The starting design is a 76-residue minibinder that lays its three-stranded sheet against Enhancer of rudimentary homolog from Sporadotrichida, with its first helix alongside.

Target sequence: MNSSVQDRKIAAESNKGHTILLLQFTPDDNSRTFLDYDDIYKCVDGLCQLYEQKLKVSNPGQNEVQYDVNALFQYLDSLKDLGCLVYNANIKGYEPKSREWIKGQIYNSLKGQATQ

Starting design: QSLSNLKPLLSKLAGGGGAWWITVPAEEAEEAEEELEEIVEEVVESLDVEARLLAAFNKETNEVLLVVFLRKKARQ

On the binder's first strand, A19 meets the target's F34 and W20 lies against its R32. Binder W21 touches target L22, L23 and R32, with a backbone hydrogen bond to R32 and another hydrogen bond to D81.

From the other two strands, binder L54 covers target L85 and Y94, while binder A56, N58 and L65 gather around target P96. Binder V67 meets target L22, and binder F69 rests on target I20 and F34. At the edge, the binder's helical L9 and K12 reach target D29 and N30, respectively.

Structures and binding effects alike are computed, not measured, with each candidate judged by how a model rates its interface. Every candidate is made from and compared with the parent sequence, the best design up to that point. Changes always refer to binder residues.

What happens with K12→W + L13→I + A19→L + R52→A? In the first helix, K12 touches target N30 and L13 grazes D29, N30 and R32. On the sheet, A19 meets target F34, while R52 has no regular partner.

Prediction: This candidate is a much poorer predicted binder, and the model cannot place it reliably. Leucine may crowd the space beside target F34, or tryptophan may fit badly at the polar edge, but the four changes cannot be separated.

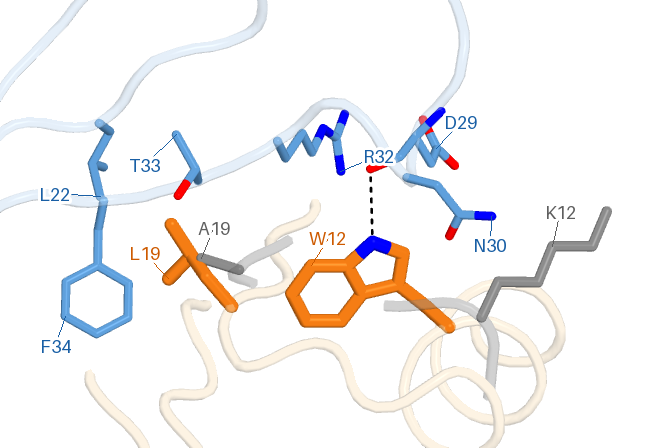
A19→L and K12→W near target N30, R32 and F34, with old side chains in gray, new ones in orange and target residues in blue. These views use one predicted model apiece and draw its polar contacts as dashes; some don't hold up in repeat predictions, and the text doesn't count them.

How about L9→I + G18→Y + A55→S + A56→S? L9 lies against target D29, and G18, in a loop, brushes target F34. On the second strand, A55 makes no consistent contact and A56 touches target P96.

Prediction: Predicted affinity decreases. S56 keeps target P96 and hydrogen-bonds to the backbone of Y94, Y18 leans on target R32, and binder W21 gains target Q24. However, I9 only skims target D29, binder L65 loses target P96, and S55 stays uninvolved. A new hydrogen bond may not repay lost packing, since a polar group must shed water to form it.

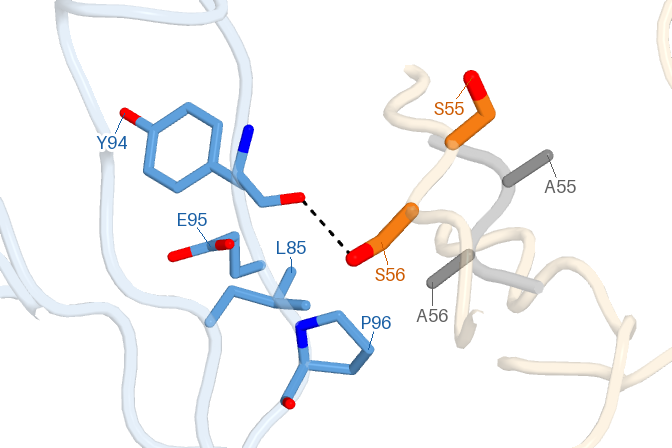
A56→S and A55→S beside target L85, Y94 and P96.

What does A19→D do by itself? The parent's alanine presents just a methyl group to the ring of target F34.

Prediction: Predicted affinity decreases sharply, and no trustworthy complex emerges. Aspartate is both larger and charged, so the likely costs are crowding and the burial of a carboxylate against a nonpolar ring.

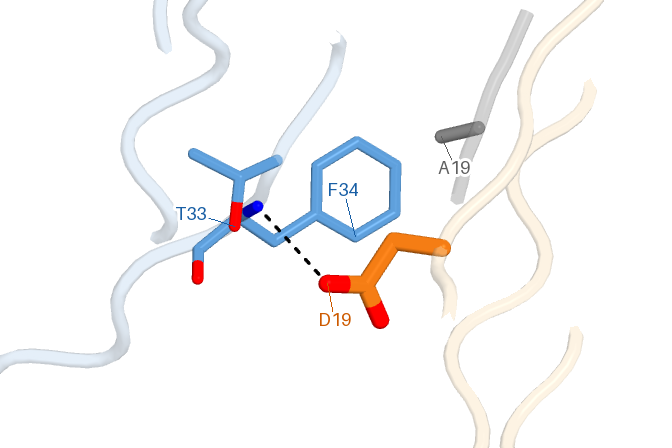
A19→D next to target T33 and F34.

And A56→R? This alanine sits on the second strand, against target P96.

Prediction: The candidate is expected to be a far weaker binder, with no dependable docked arrangement. A long, charged arginine probably cannot fit where the sheet lies close against the proline ring.

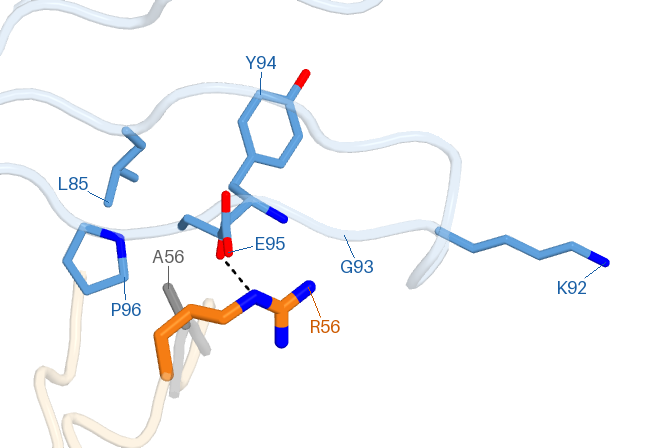
A56→R among target L85, Y94, E95 and P96.

What follows from L9→T? This leucine in the first helix rests against the acidic D29 of the target.

Prediction: The change is predicted to boost binding. T9 still touches target D29, with no new hydrogen bond to explain the gain. A smaller, more polar side chain may simply be a better neighbor for a carboxylate. T9 is carried forward in the parent sequence.

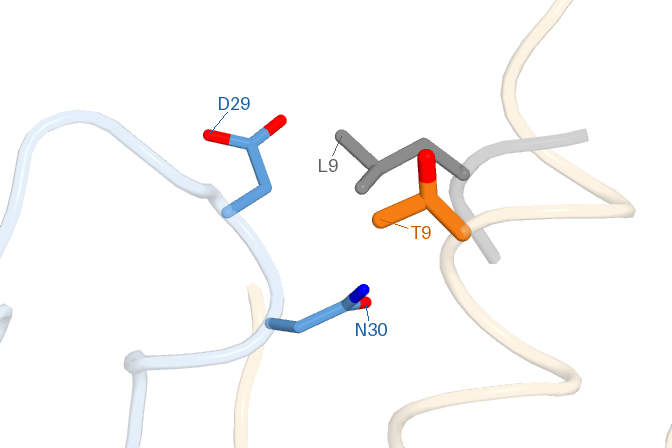
L9→T facing target D29 and N30.

How does L54→Y + L70→K + R71→Y + Q76→G fare? In the parent, L54 touches target Y94. L70 and R71 on the third strand, and Q76 at the chain's end, have no lasting hold on the target.

Prediction: It is far inferior by the score. Y54 contacts target I20 instead of Y94, Y71 settles against F34, K70 grazes that same ring, and G76 remains free. Meanwhile, binder W20 loses target R32 and binder L65 loses target P96. Together the changes seem to shift the sheet, giving up established contacts at both sides of the site.

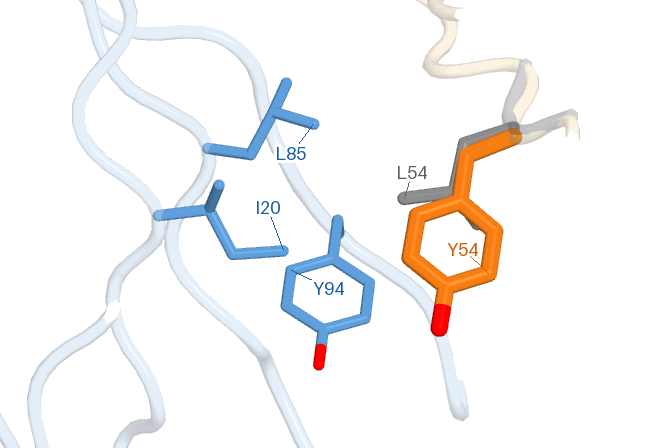
L54→Y with target I20, L85 and Y94.

Does L47→N matter? L47 belongs to a binder loop and has no regular contact with the target.

Prediction: Predicted affinity decreases. N47 does not engage the target either, but binder L13 loses its contact with target N30. The contacts leave the cause unclear, though the leucine may help support the binder's own fold.

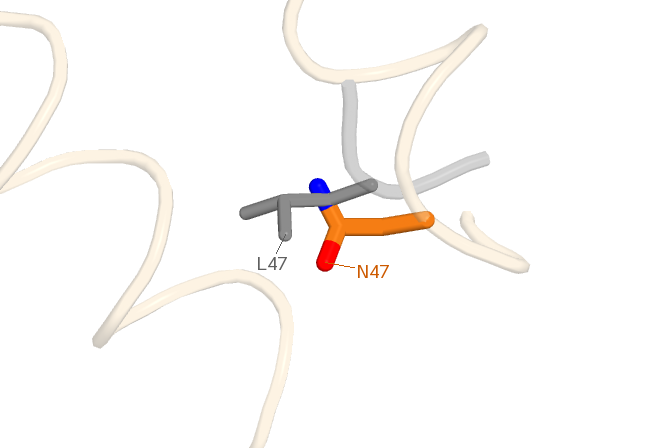
L47→N, with no target residue close enough to be drawn.

What about G18→M? This loop glycine, just before the first strand, lightly touches target R32, T33 and F34.

Prediction: The candidate is a poorer predicted binder. M18 only brushes the same residues. Binder A19 gains target T33 and binder A56 gains target Y94, but binder L13 and W20 lose target N30 and R32, respectively. Glycine may allow a turn that residues with side chains make less easily, which would also fit the earlier candidate containing Y18.

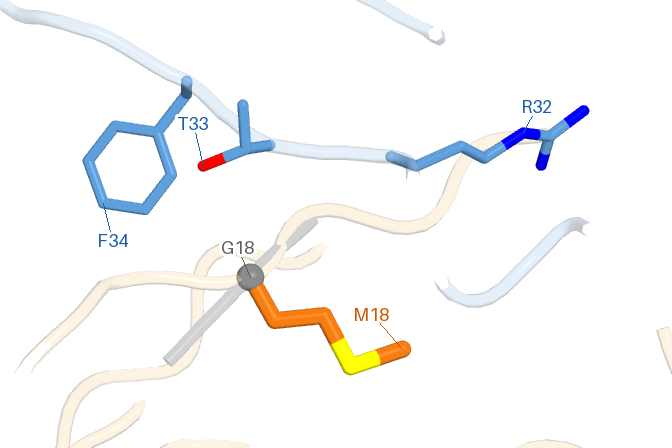
G18→M alongside target R32, T33 and F34.

Where does K12→N + G16→K + E27→S + E41→R lead? K12 touches target N30. G16, at the end of the first helix, has no consistent partner, and neither do E27 and E41 in the second helix.

Prediction: This candidate is expected to be a stronger binder. K16 lies against target N30 and hydrogen-bonds to its backbone, while N12 retains only a light touch there. S27 and R41 stay clear of the target. Lysine's reach and ability to donate hydrogen bonds plausibly suit this polar edge, though no change can be credited alone. All four join T9 in the parent sequence.

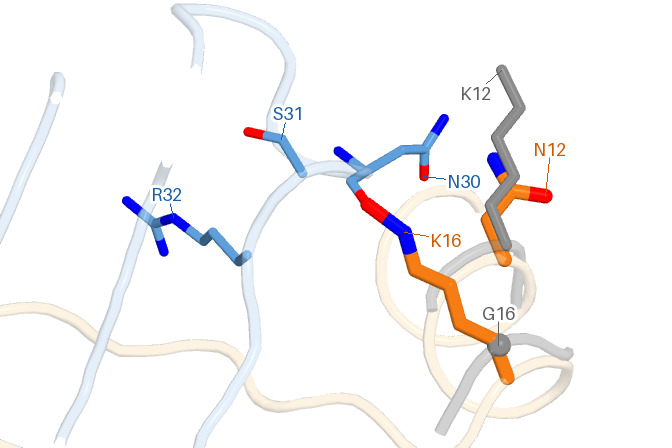
G16→K and K12→N near target N30, S31 and R32.

What comes of W20→F + L54→F + L65→F + F69→W? All four lie on the sheet's contact surface: W20 against target R32, L54 against L85 and Y94, L65 against P96, and F69 against I20 and F34.

Prediction: The combination is predicted to diminish binding greatly, and the model finds no convincing way to dock it. Three side chains grow while one shrinks, which probably spoils the fit even though all remain hydrophobic.

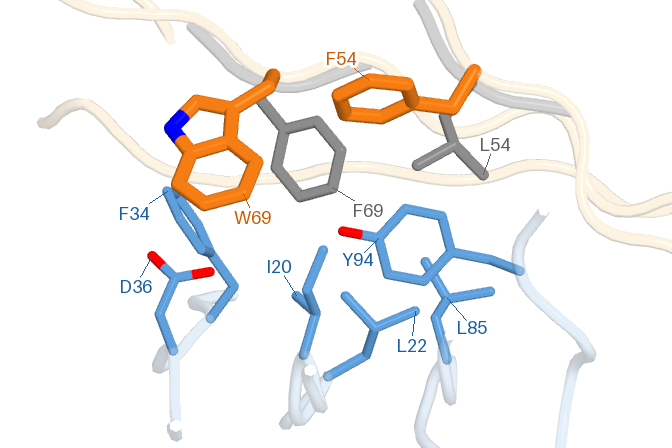
F69→W and L54→F, laid onto the parent's pose, with target I20, F34, L85 and Y94.

What if the only change is W20→K? The parent's tryptophan, on the first strand, lies against target R32.

Prediction: Predicted affinity decreases steeply, leaving the binder's placement uncertain. A broad aromatic ring can pair favorably with arginine's flat, positive end. Lysine gives up that surface and brings a like charge, and either could explain the loss.

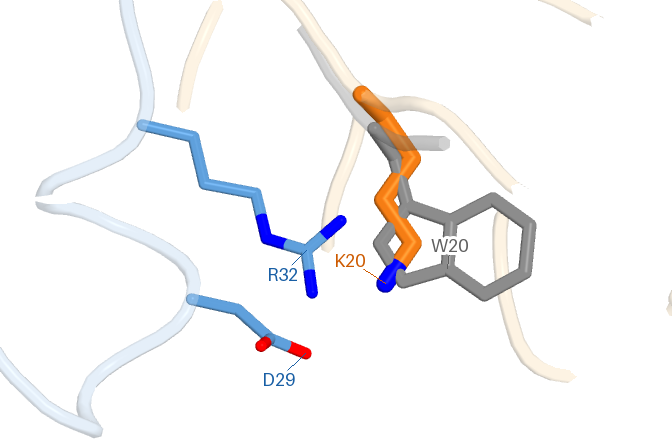
W20→K near target D29 and R32.

How is A55→P received? A55 lies on the second strand between two contact residues, but does not itself engage the target.

Prediction: Predicted affinity is about the same, and the parent is kept. P55 also stays out of the interface. Proline often disrupts strands because it lacks a backbone NH, but the model appears to accommodate it here.

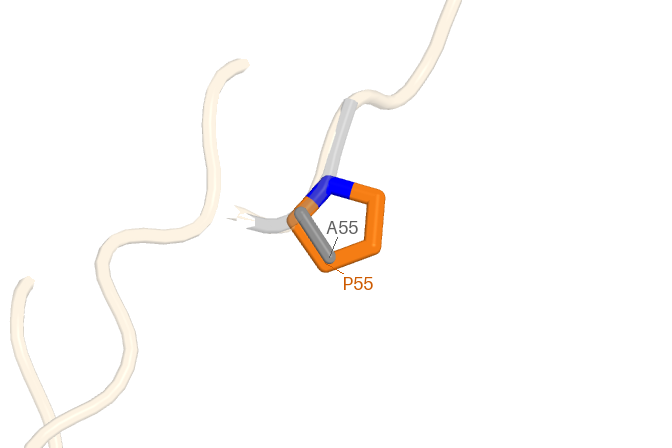
A55→P, with no target residue near enough to show.

What is the effect of A14→D + G17→L + W20→Y + A56→W? A14 in the first helix has no regular partner, and the loop's G17 skims target F34. W20 meets target R32, and A56 touches target Y94 and P96.

Prediction: This is a far poorer predicted binder, without a credible bound structure. Tryptophan at 56 may be too big, as suspected for arginine, and tyrosine at 20 offers less ring surface. The blame cannot be assigned to one change.

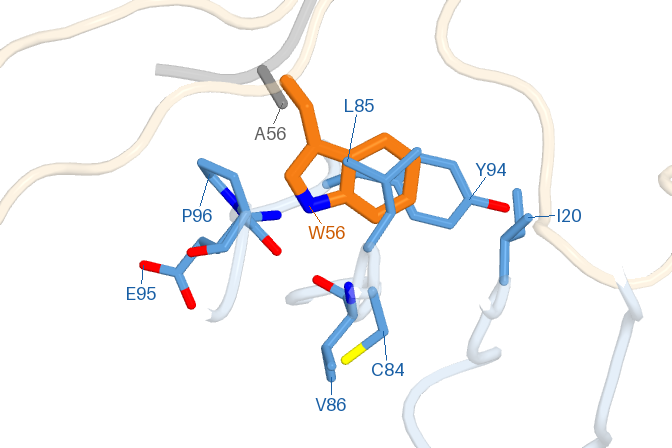
A56→W, overlaid on the parent's pose, among target L85, Y94 and P96.

Does V40→I make a difference? This valine in the second helix has no persistent contact with the target.

Prediction: The candidate is roughly level by the score, so the parent stands. I40 likewise makes no regular contact, and one extra carbon away from the interface would be expected to matter little.

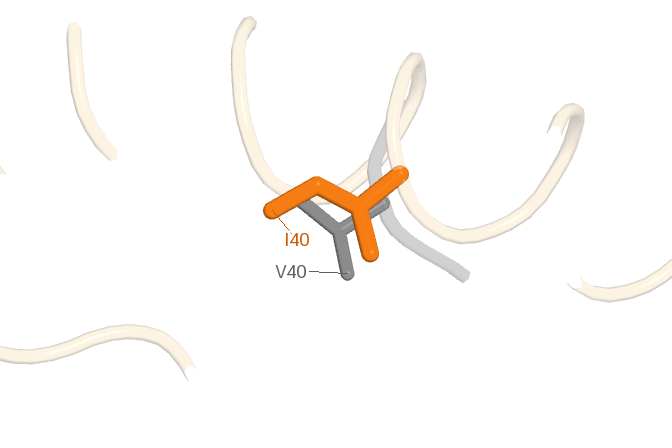
V40→I, too far from the target for any of its residues to appear.

What of G17→D + A19→V + A56→V + F69→W? G17 grazes target F34 and A19 rests on it. A56 meets target Y94 and P96, and F69 meets target I20 and F34.

Prediction: Binding is expected to be much weaker, and the modelled complex is unreliable. Every change adds bulk, three of them around target F34. Valine generally favors strands, but here it may hold the sheet too far from the target.

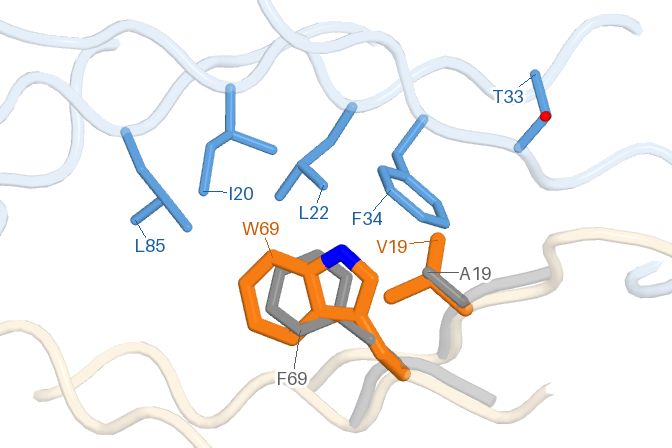
F69→W and A19→V, superimposed on the parent's pose, near target I20, L22 and F34.

How does L13→F + A19→V + L54→N + F69→P turn out? L13 touches target N30, and A19 touches F34. L54 covers target L85 and Y94, and F69 covers I20 and F34.

Prediction: Predicted affinity decreases greatly, with no well-defined binding position. Asparagine and proline remove much of the nonpolar cover for the target's patch, and proline may also disturb the third strand. Growth at 13 and 19 could add to the loss.

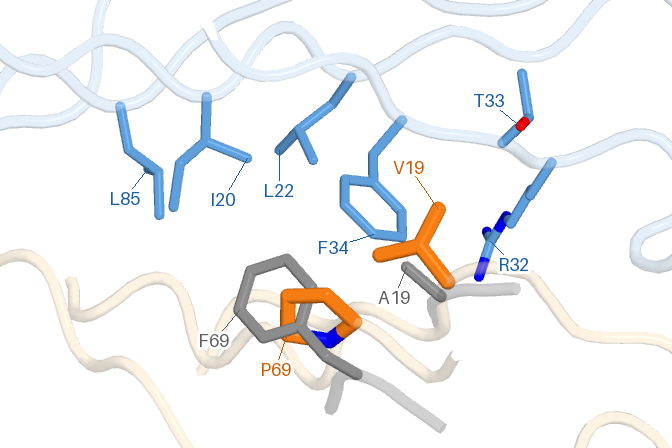
A19→V and F69→P with target I20, L22 and F34.

What does A19→N bring? Here again the parent's small alanine faces target F34.

Prediction: The candidate is markedly inferior by the score. N19 still touches target F34, and new links appear: salt bridges from binder R52 to target D36 and binder K59 to target E95, and a backbone hydrogen bond between binder F57 and target Y94. But binder W21 loses its backbone bond to target R32, binder K16 loses its bond to target N30, and binder L13 leaves N30 too.

The binder seems to have shifted. Since asparagine is neutral, charge cannot be the whole problem at 19. Limited room fits every replacement tried there, nonpolar ones included.

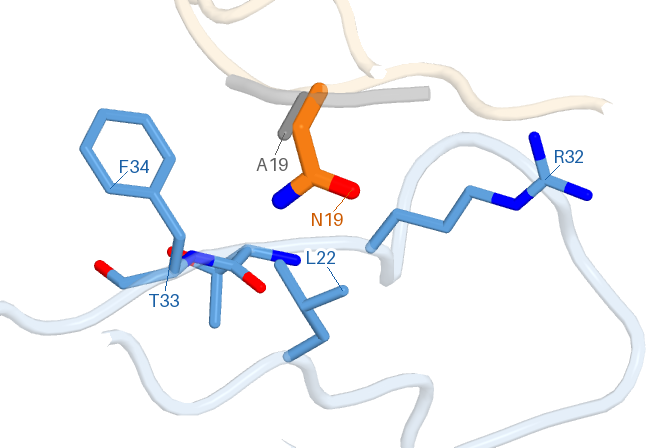
A19→N beside target R32, T33 and F34.

The best design overall carries L9→T + K12→N + G16→K + E27→S + E41→R. It is expected to be a far stronger binder than the starting design, and its interface is predicted with confidence.

Final design: QSLSNLKPTLSNLAGKGGAWWITVPASEAEEAEEELEEIVREVVESLDVEARLLAAFNKETNEVLLVVFLRKKARQ

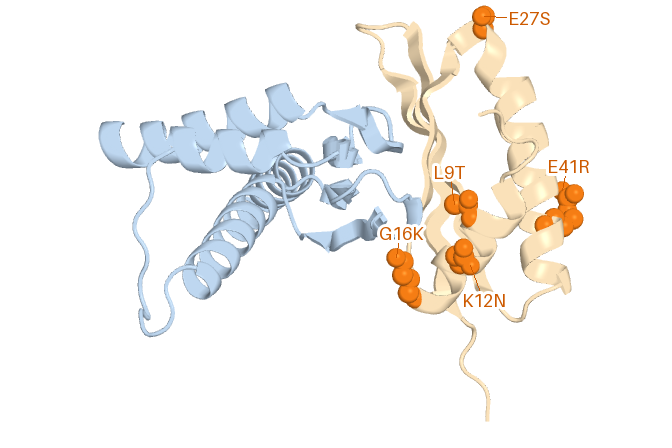
The whole final complex, with the target in pale blue, the binder in pale orange and the side chains that differ from the start as orange spheres.

So what does this target want? The predictions favor a closely fitting, largely nonpolar sheet. Binder W21 spans target L22, L23 and R32 and hydrogen-bonds to R32 and D81. Around it, binder V67 and F69 cover target L22, I20 and F34, binder L54 covers target L85 and Y94, and binder N58 and L65 meet target P96. None of these was changed alone, so their roles are inferred mainly from contacts.

Single changes give firmer support for alanine at 19 against target F34, alanine at 56 against Y94 and P96, tryptophan at 20 against R32, and glycine at 18 in the loop. At the target's D29 and N30 edge, the predictions favor threonine at 9 and, as part of a combined change, lysine at 16, with L13 also touching N30.

They disfavor bulk or charge at 19 and 56, a positive side chain facing target R32, enlarging several sheet residues at once, and a polar replacement for binder L47. New salt bridges or hydrogen bonds are not predicted to help when the established contacts are lost along the way.